# Side-chain replacements in an antibody Fv against a Pseudomonas DUF1799 domain-containing protein

Target, the DUF1799 domain-containing protein from Pseudomonas (residues unprefixed): MTLDDIEEEVVEVLPDAWPAFRLFDAMGTQWRVASGGPSGLDYAAIPAAASMLGIKRRDLTDIFPDLRVMEVEALAVMAESME

Starting Fv (heavy chain H: and light chain L:, each numbered sequentially): VH: EVQLVESGGGLVQPGGSLRLSCAASGFTFSESNMNWVRQAPGKGLEWVGEISGEFLGSTTHYAESVKGRFTISRDDSKNSLYLQMNSLKTEDTAVYYCARELMGVLPSGPEGERKSPWGQGTTVTVSS VL: DIVMTQTPLSLSVTPGQPASISCKSSQSVLYFGVINVLNWVLQKPGQSPQRLIYEASKRDSGVPDRFSGSGSGTDFTLKISRVEAEDVGVYYCMQLEEDPTFGQGTKLEIK

Here is the predicted structure of the unmutated complex.
Amino acid sequence: MTLDDIEEEVVEVLPDAWPAFRLFDAMGTQWRVASGGPSGLDYAAIPAAASMLGIKRRDLTDIFPDLRVMEVEALAVMAESME
Amino acid sequence: EVQLVESGGGLVQPGGSLRLSCAASGFTFSESNMNWVRQAPGKGLEWVGEISGEFLGSTTHYAESVKGRFTISRDDSKNSLYLQMNSLKTEDTAVYYCARELMGVLPSGPEGERKSPWGQGTTVTVSS
Amino acid sequence: DIVMTQTPLSLSVTPGQPASISCKSSQSVLYFGVINVLNWVLQKPGQSPQRLIYEASKRDSGVPDRFSGSGSGTDFTLKISRVEAEDVGVYYCMQLEEDPTFGQGTKLEIK
């Protein structure tokens, strides 16, 4: 199970979250890492990723909550795969 | 190669309507934010409006000077962008350009894309 | 709307000499306080506009390194270290922090 597999699964379940998925996908290499594996997305990278996708300030406010949901789900899936 | 080709310009009387088209090729049109920008004779550039890519819901935003009179739409199956102009005024006389996303650089864009993201323009003349 | 003010509005330069164009915004163009979403655009005679600089200082691919952008927040500068004949045209700054707005343009001519 990889981060790409997680992204595919999330997209299938949450069609209204496509903007957040695109941002999540663009941040595929931007994870904070702790001793037990990835601990969360590096939010400092969000402005750069969002600007490359053409996401405006007015859009990002609505997108961020869905990104947080995807982050939590991805961490849960990765924790299951590591066990 | 990225190409944008505007069409539909012409002479129209004040109060009239006109529909501009922009044919796009060489990039994933459905994922791109698209813009209309105009230039009145002898004047500078003025942003007209935008329509976001499909993943952002194809939402539209307009300059105050055209809000309520102009409508931007897209047909992603035809790689086409449209500008419906109603209640035209003489001050709408300009060359109209379509342009791909104005912010940043898309990660997959080829080196030459900056020369092609703006079309060659189509002229709209509003006069009696 | 964010008002973009360019100076000078016209510039006549001997080939090989430097040129500098100032652009000031009425409000900060820092996206989330981090990225200056300010572009420099050139319209050569008889041609469509083309972007030269994005994010205030980054050159688009294929743009000669004699073009450089600088500044942050509200004050921005485009410099051409050695003007060449092909550089003639009208230069616009534009911001993308809000609905896009352009400066008035600076016409660059060769003396």

All structures and effects on binding described here are computed estimates, presumably reasonable but not measured.

## Heavy-chain loops facing R22 and S51 to I55

Applied to the starting Fv, which is the first template, H:E31Y/H:F55L is predicted to be detrimental to binding. In the template, H:E31 in CDR-H1 forms a salt bridge with R22, and H:F55 in CDR-H2 lies against P19, R22, L53 and I55. The mutant cannot be placed reliably on the target. Loss of the charge, the phenylalanine ring or both may be responsible, and neither replacement is kept.

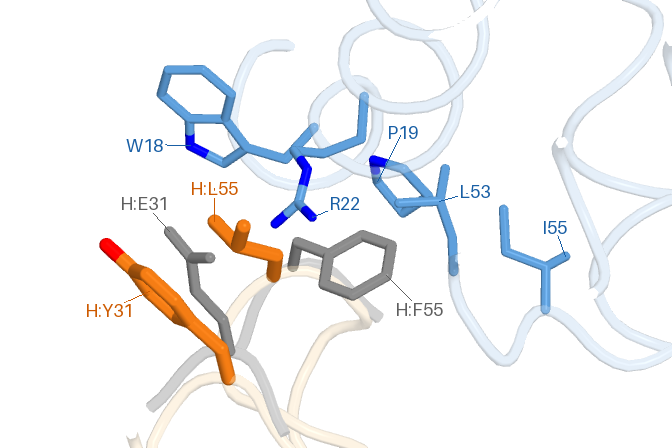
H:F55L and H:E31Y are shown with old side chains in gray, new ones in orange, and target residues W18, P19, R22, L53 and I55 in blue. In every panel, a dashed line is a polar contact in that particular model; only those that persist from model to model count as bonds in the text.

H:E31D/H:G104A is expected to raise affinity for the target. The shorter H:D31 preserves the salt bridge with R22, while H:A104 in CDR-H3 rests on S51 and M52, where glycine has no steady contact. Elsewhere, H:L106 meets M52, and L:L96 and L:E98 gain backbone hydrogen bonds to K56. The added methyl group plausibly improves the fit, although the effects of the two replacements cannot be separated. This mutant becomes the template.

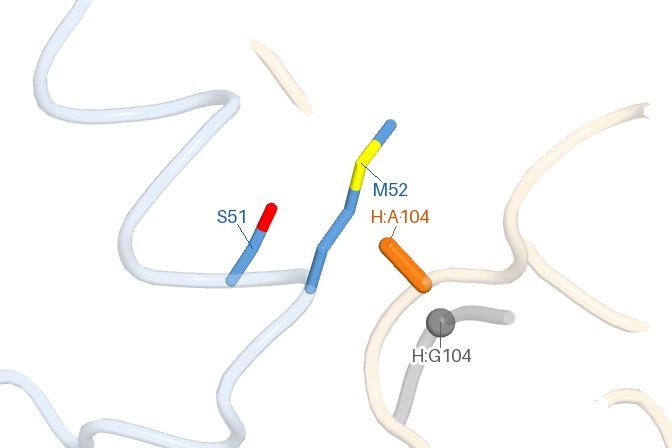
H:G104A is shown beside S51 and M52.

The H:G53A mutant gains predicted affinity. Neither glycine nor alanine at this CDR-H2 position touches the target consistently, so the contacts do not explain the gain. Alanine may restrict the flexibility of the loop that carries H:F55. The replacement is carried forward.

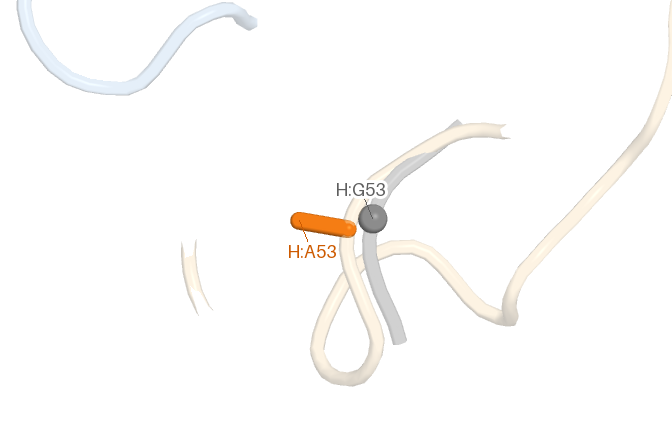
H:G53A is shown with no target residue close enough to be drawn.

Grafting H:F55E onto the template is predicted to loosen its grip on the target greatly. In this template the phenylalanine covers W18, P19, R22 and L53, whereas the mutant has no dependable bound arrangement. A carboxylate probably suits this largely nonpolar patch poorly, even with R22 nearby. The template keeps H:F55.

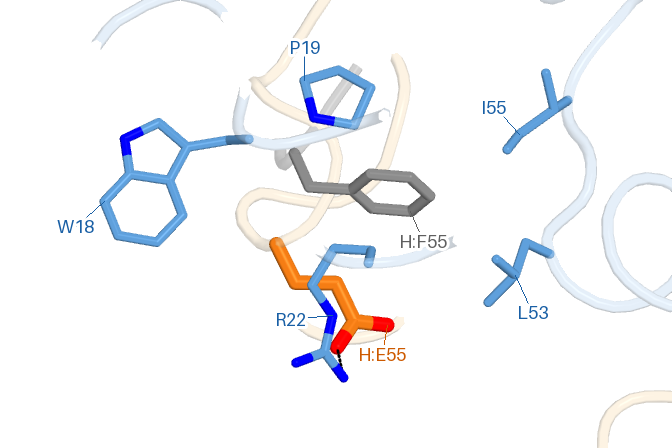
H:F55E is shown with W18, P19, R22, L53 and I55.

The computed verdict on H:N33S is sharply reduced binding. H:N33 in CDR-H1 hydrogen bonds to the backbone of G54, while serine makes no lasting contact, presumably because it is too short. H:F55 also loses L53, L:F32 loses P47, and the backbone bond from L:L96 to K56 disappears. New contacts of H:E101 with G54 and L:I35 with P47 do not compensate, and the asparagine stays.

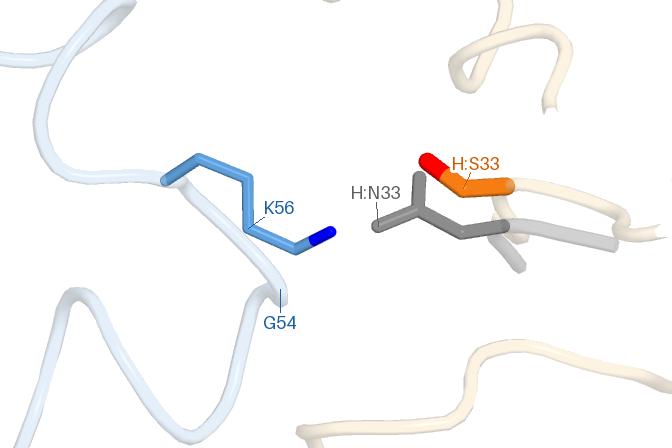
H:N33S is shown near G54 and K56.

## Contacts around P19, R22, M52 and the basic stretch K56 to R58

Mutant H:L106F/L:D99L is classed by the prediction as affinity-preserving. H:F106 in CDR-H3 sits against M52 as the leucine does, while L:L99 in CDR-L3 gives up a salt bridge and only grazes R58. H:P107 gains contact with M52, and L:I35 with A48. Either the salt bridge is dispensable or the added packing offsets its loss. The template is unchanged.

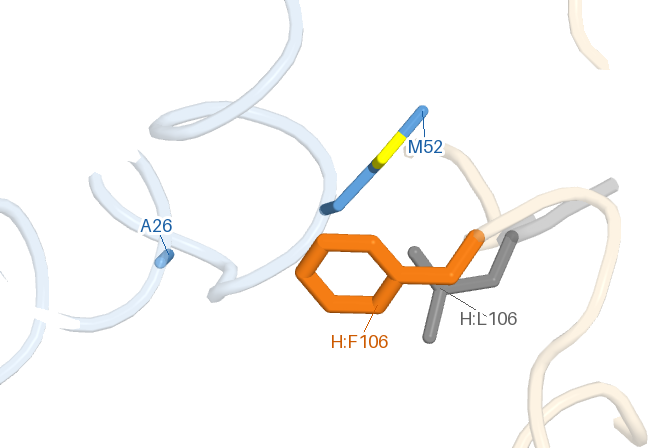
H:L106F is shown with A26 and M52.

Applied to the template, H:F55V/L:D99A is predicted to be highly detrimental to binding. It removes both the ring that covers W18, P19, R22 and L53 and the salt bridge from L:D99 to R58, and no reliable complex emerges. Since the preceding mutant tolerates losing that bridge, the small valine is the likelier cause, although it is not tested alone. Neither replacement is adopted.

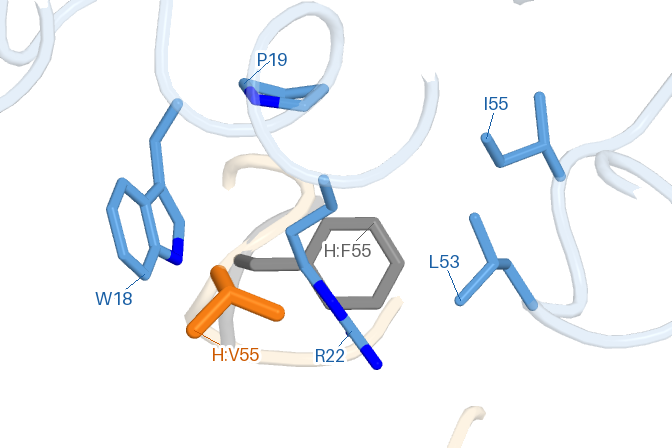
H:F55V is shown with W18, P19, R22, L53 and I55.

H:D31F/H:E101Q is expected to lower affinity for the target. H:F31 leans on R22 in place of the salt bridge, and H:Q101 in CDR-H3 has no steady contact where glutamate pairs with K56. Packing and a neutral amide appear to be poor substitutes for these charge pairs, though the share of each is unknown. Both acidic residues stay.

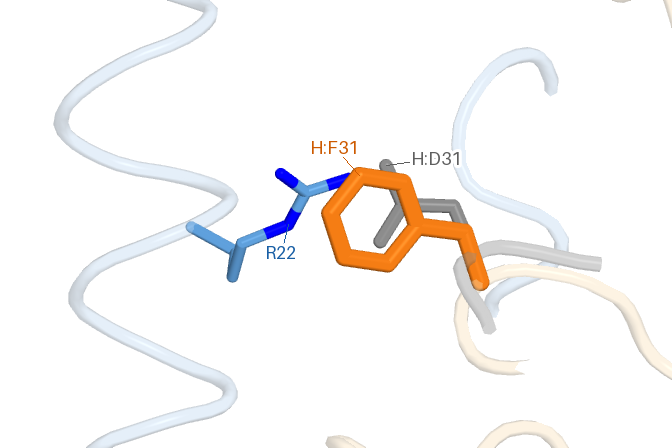
H:D31F is shown beside R22.

The H:F55L mutant suffers a large loss of predicted affinity. Leucine still touches P19 and R22 but no longer reaches W18 or L53. This single replacement suggests that hydrophobicity is not enough and that the patch needs the breadth of the phenyl ring. The mutant is set aside.

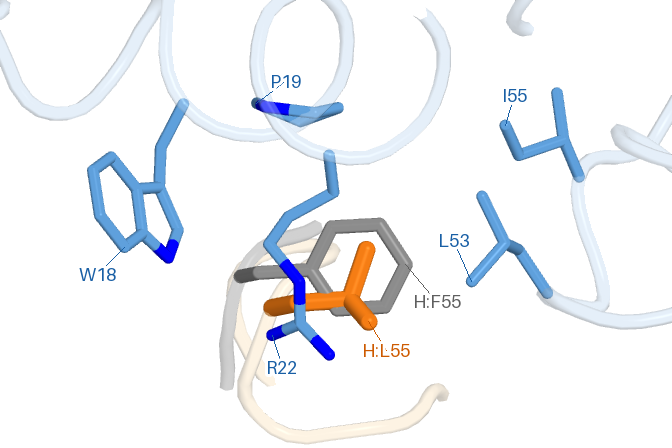
H:F55L is shown with W18, P19, R22, L53 and I55.

Grafting H:L56M/H:L106N onto the template improves its modelled grip on the target. H:L56 in CDR-H2 touches only P19, whereas the longer, flexible methionine also extends to D59 and I63. H:N106 maintains the contact with M52, and L:E98 gains a salt bridge with R58. The reach of methionine is a plausible explanation, but neither replacement is isolated. Both enter the template.

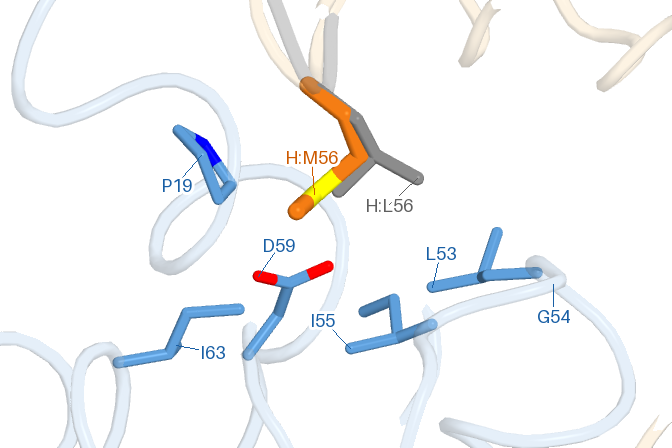
H:L56M is shown with P19, I55, D59 and I63 among the surrounding target residues.

## CDR-L1 and the surface from P47 to L60

The predicted verdict on H:N106G/L:I35F is reduced binding. L:I35 only brushes A48 and S51, while phenylalanine settles against both and against P47. However, H:G106 almost loses M52, H:A104 leaves S51 and M52, and the salt bridge from L:E98 to R58 breaks. Glycine may loosen CDR-H3, or the larger ring may displace it from S51. The template is retained.

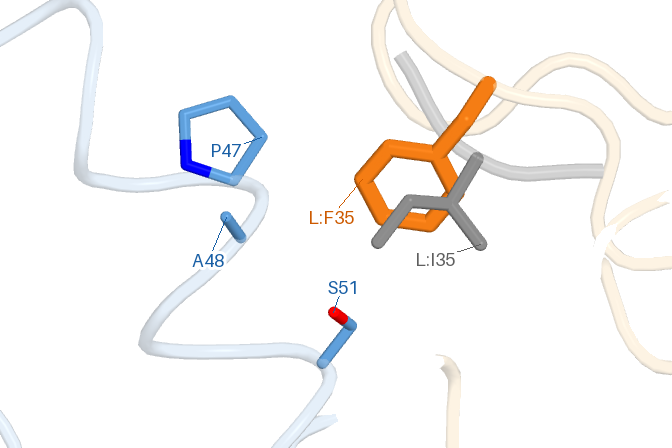
L:I35F is shown with P47, A48 and S51.

Mutant L:L30Y/L:Y31W is computed to be affinity-lowering. L:W31 preserves the packing on P47, A50, S51 and R57 but lacks the hydrogen bond that tyrosine makes to the backbone of I55. The backbone hydrogen bond between L:L30 and R57 also goes, leaving L:Y30 with a marginal contact. Added aromatic bulk apparently does not make up for these polar interactions, and the pair is not kept.

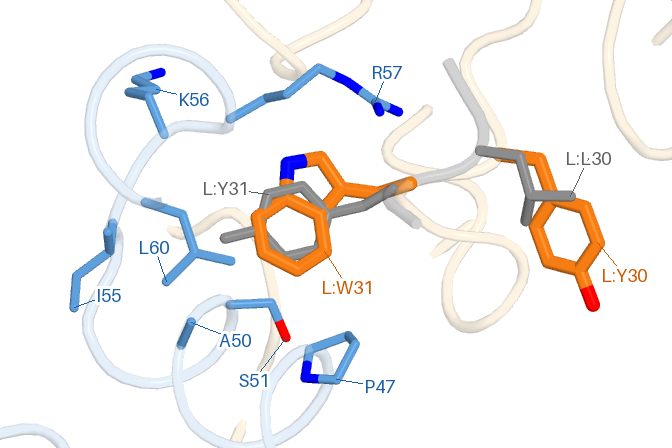
L:Y31W and L:L30Y are shown with target residues including P47, A50, S51, I55 and R57.

Applied to the template, L:F32Y is predicted to be neutral for binding. Either ring lies against P47, R57 and L60, so the hydroxyl seems to be accommodated without adding a useful interaction. The template keeps L:F32.

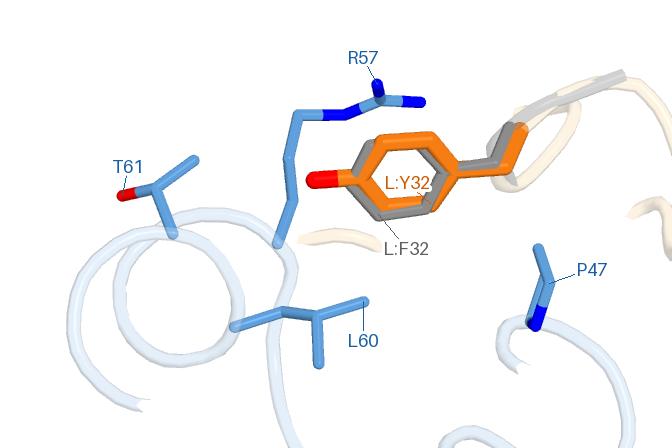
L:F32Y is shown with P47, R57, L60 and T61.

## Side chains facing P19, R57 and P47

H:F55Y/L:E97H is expected to lower affinity for the target. H:Y55 retains P19 and R22 and picks up W18, but loses L53 and I55. In CDR-L3, L:H97 stays against R57, with a backbone hydrogen bond in place of the salt bridge. The bond between L:L30 and R57 and the bridge between L:E98 and R58 are lost as well. A shifted ring, the missing charge or both could account for the result, and the template stands.

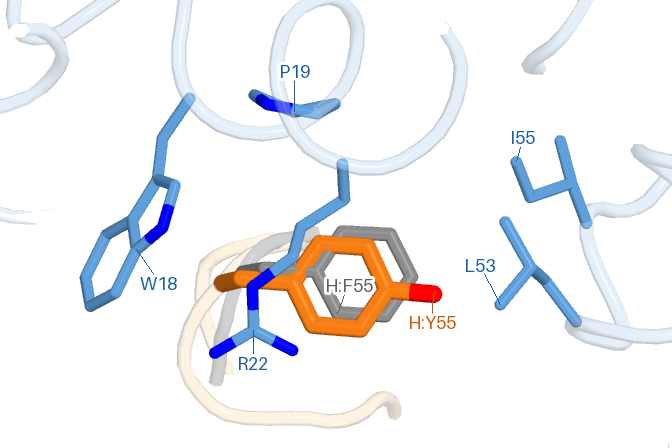
H:F55Y is shown with W18, P19, R22, L53 and I55.

The L:E97D mutant keeps about the same predicted affinity. Aspartate preserves the salt bridge with R57 without the packing that glutamate provides, which suggests that charge matters more than length here. The replacement is not carried forward.

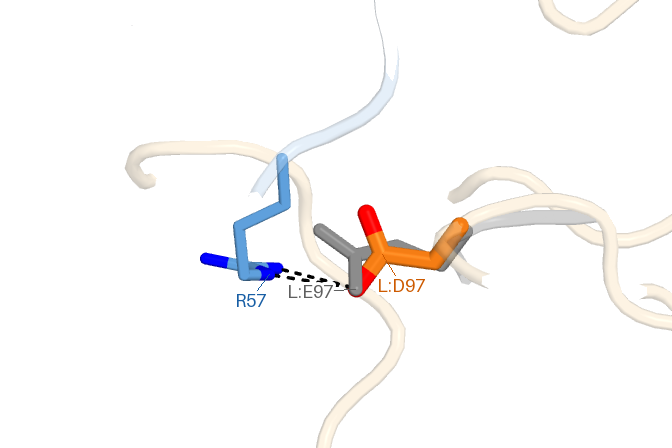
L:E97D is shown beside R57.

Grafting L:V34Y onto the template leaves its modelled grip essentially unchanged. The valine in CDR-L1 touches P47, and tyrosine extends the contact to A48. This position seems to have room for a ring but to gain little from one, and L:V34 remains.

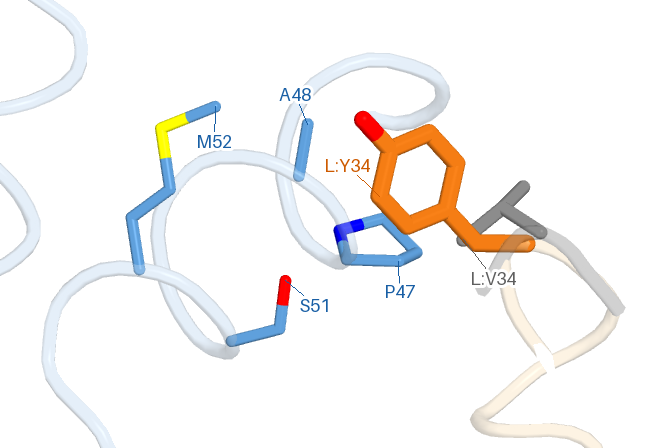
L:V34Y is shown with P47, A48, S51 and M52.

## The interface as a whole

The best design carries H:E31D/H:G53A/H:L56M/H:G104A/H:L106N. It is predicted to bind far better than the starting Fv, with moderate confidence in its modelled interface.

Its sequence is: VH: EVQLVESGGGLVQPGGSLRLSCAASGFTFSDSNMNWVRQAPGKGLEWVGEISAEFMGSTTHYAESVKGRFTISRDDSKNSLYLQMNSLKTEDTAVYYCARELMAVNPSGPEGERKSPWGQGTTVTVSS VL: DIVMTQTPLSLSVTPGQPASISCKSSQSVLYFGVINVLNWVLQKPGQSPQRLIYEASKRDSGVPDRFSGSGSGTDFTLKISRVEAEDVGVYYCMQLEEDPTFGQGTKLEIK

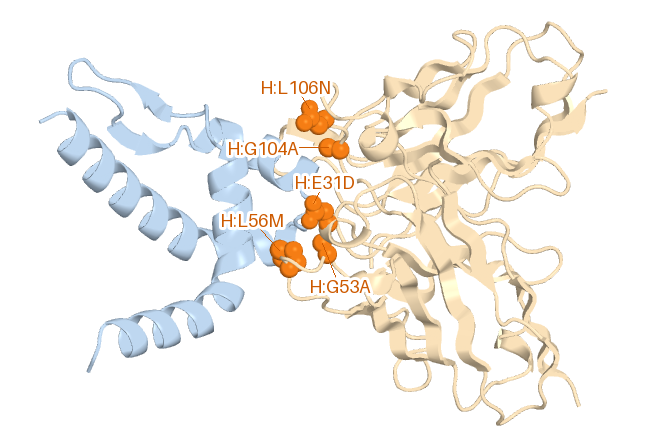
The final complex is shown with the target in pale blue, the binder in pale orange, and the side chains that differ from the start as orange spheres.

The predictions favor a binder that combines a fitted nonpolar contact with hydrogen bonds to the target backbone. The clearest requirements are phenylalanine at H:55, against P19, R22, L53 and I55, and asparagine at H:33, bonded to G54. Tyrosine at L:31, bonded to I55, appears to play a similar part, although the evidence comes from a double mutant. Around these, acidic side chains at H:31, H:101 and L:97 complement R22, K56 and R57, respectively.

Alanine is favored over glycine at H:53 despite making no steady contact. Alanine at H:104 is favored together with aspartate at H:31, as is methionine at H:56 together with asparagine at H:106. Tyrosine at L:32 or L:34 and aspartate at L:97 are tolerated without predicted benefit.

The predictions most strongly disfavor smaller or charged residues at H:55 and serine at H:33. They also disfavor the combinations that remove salt bridges to R22, K56 or R57, and those that enlarge CDR-L1 side chains while giving up hydrogen bonds or the packing of CDR-H3 on S51 and M52.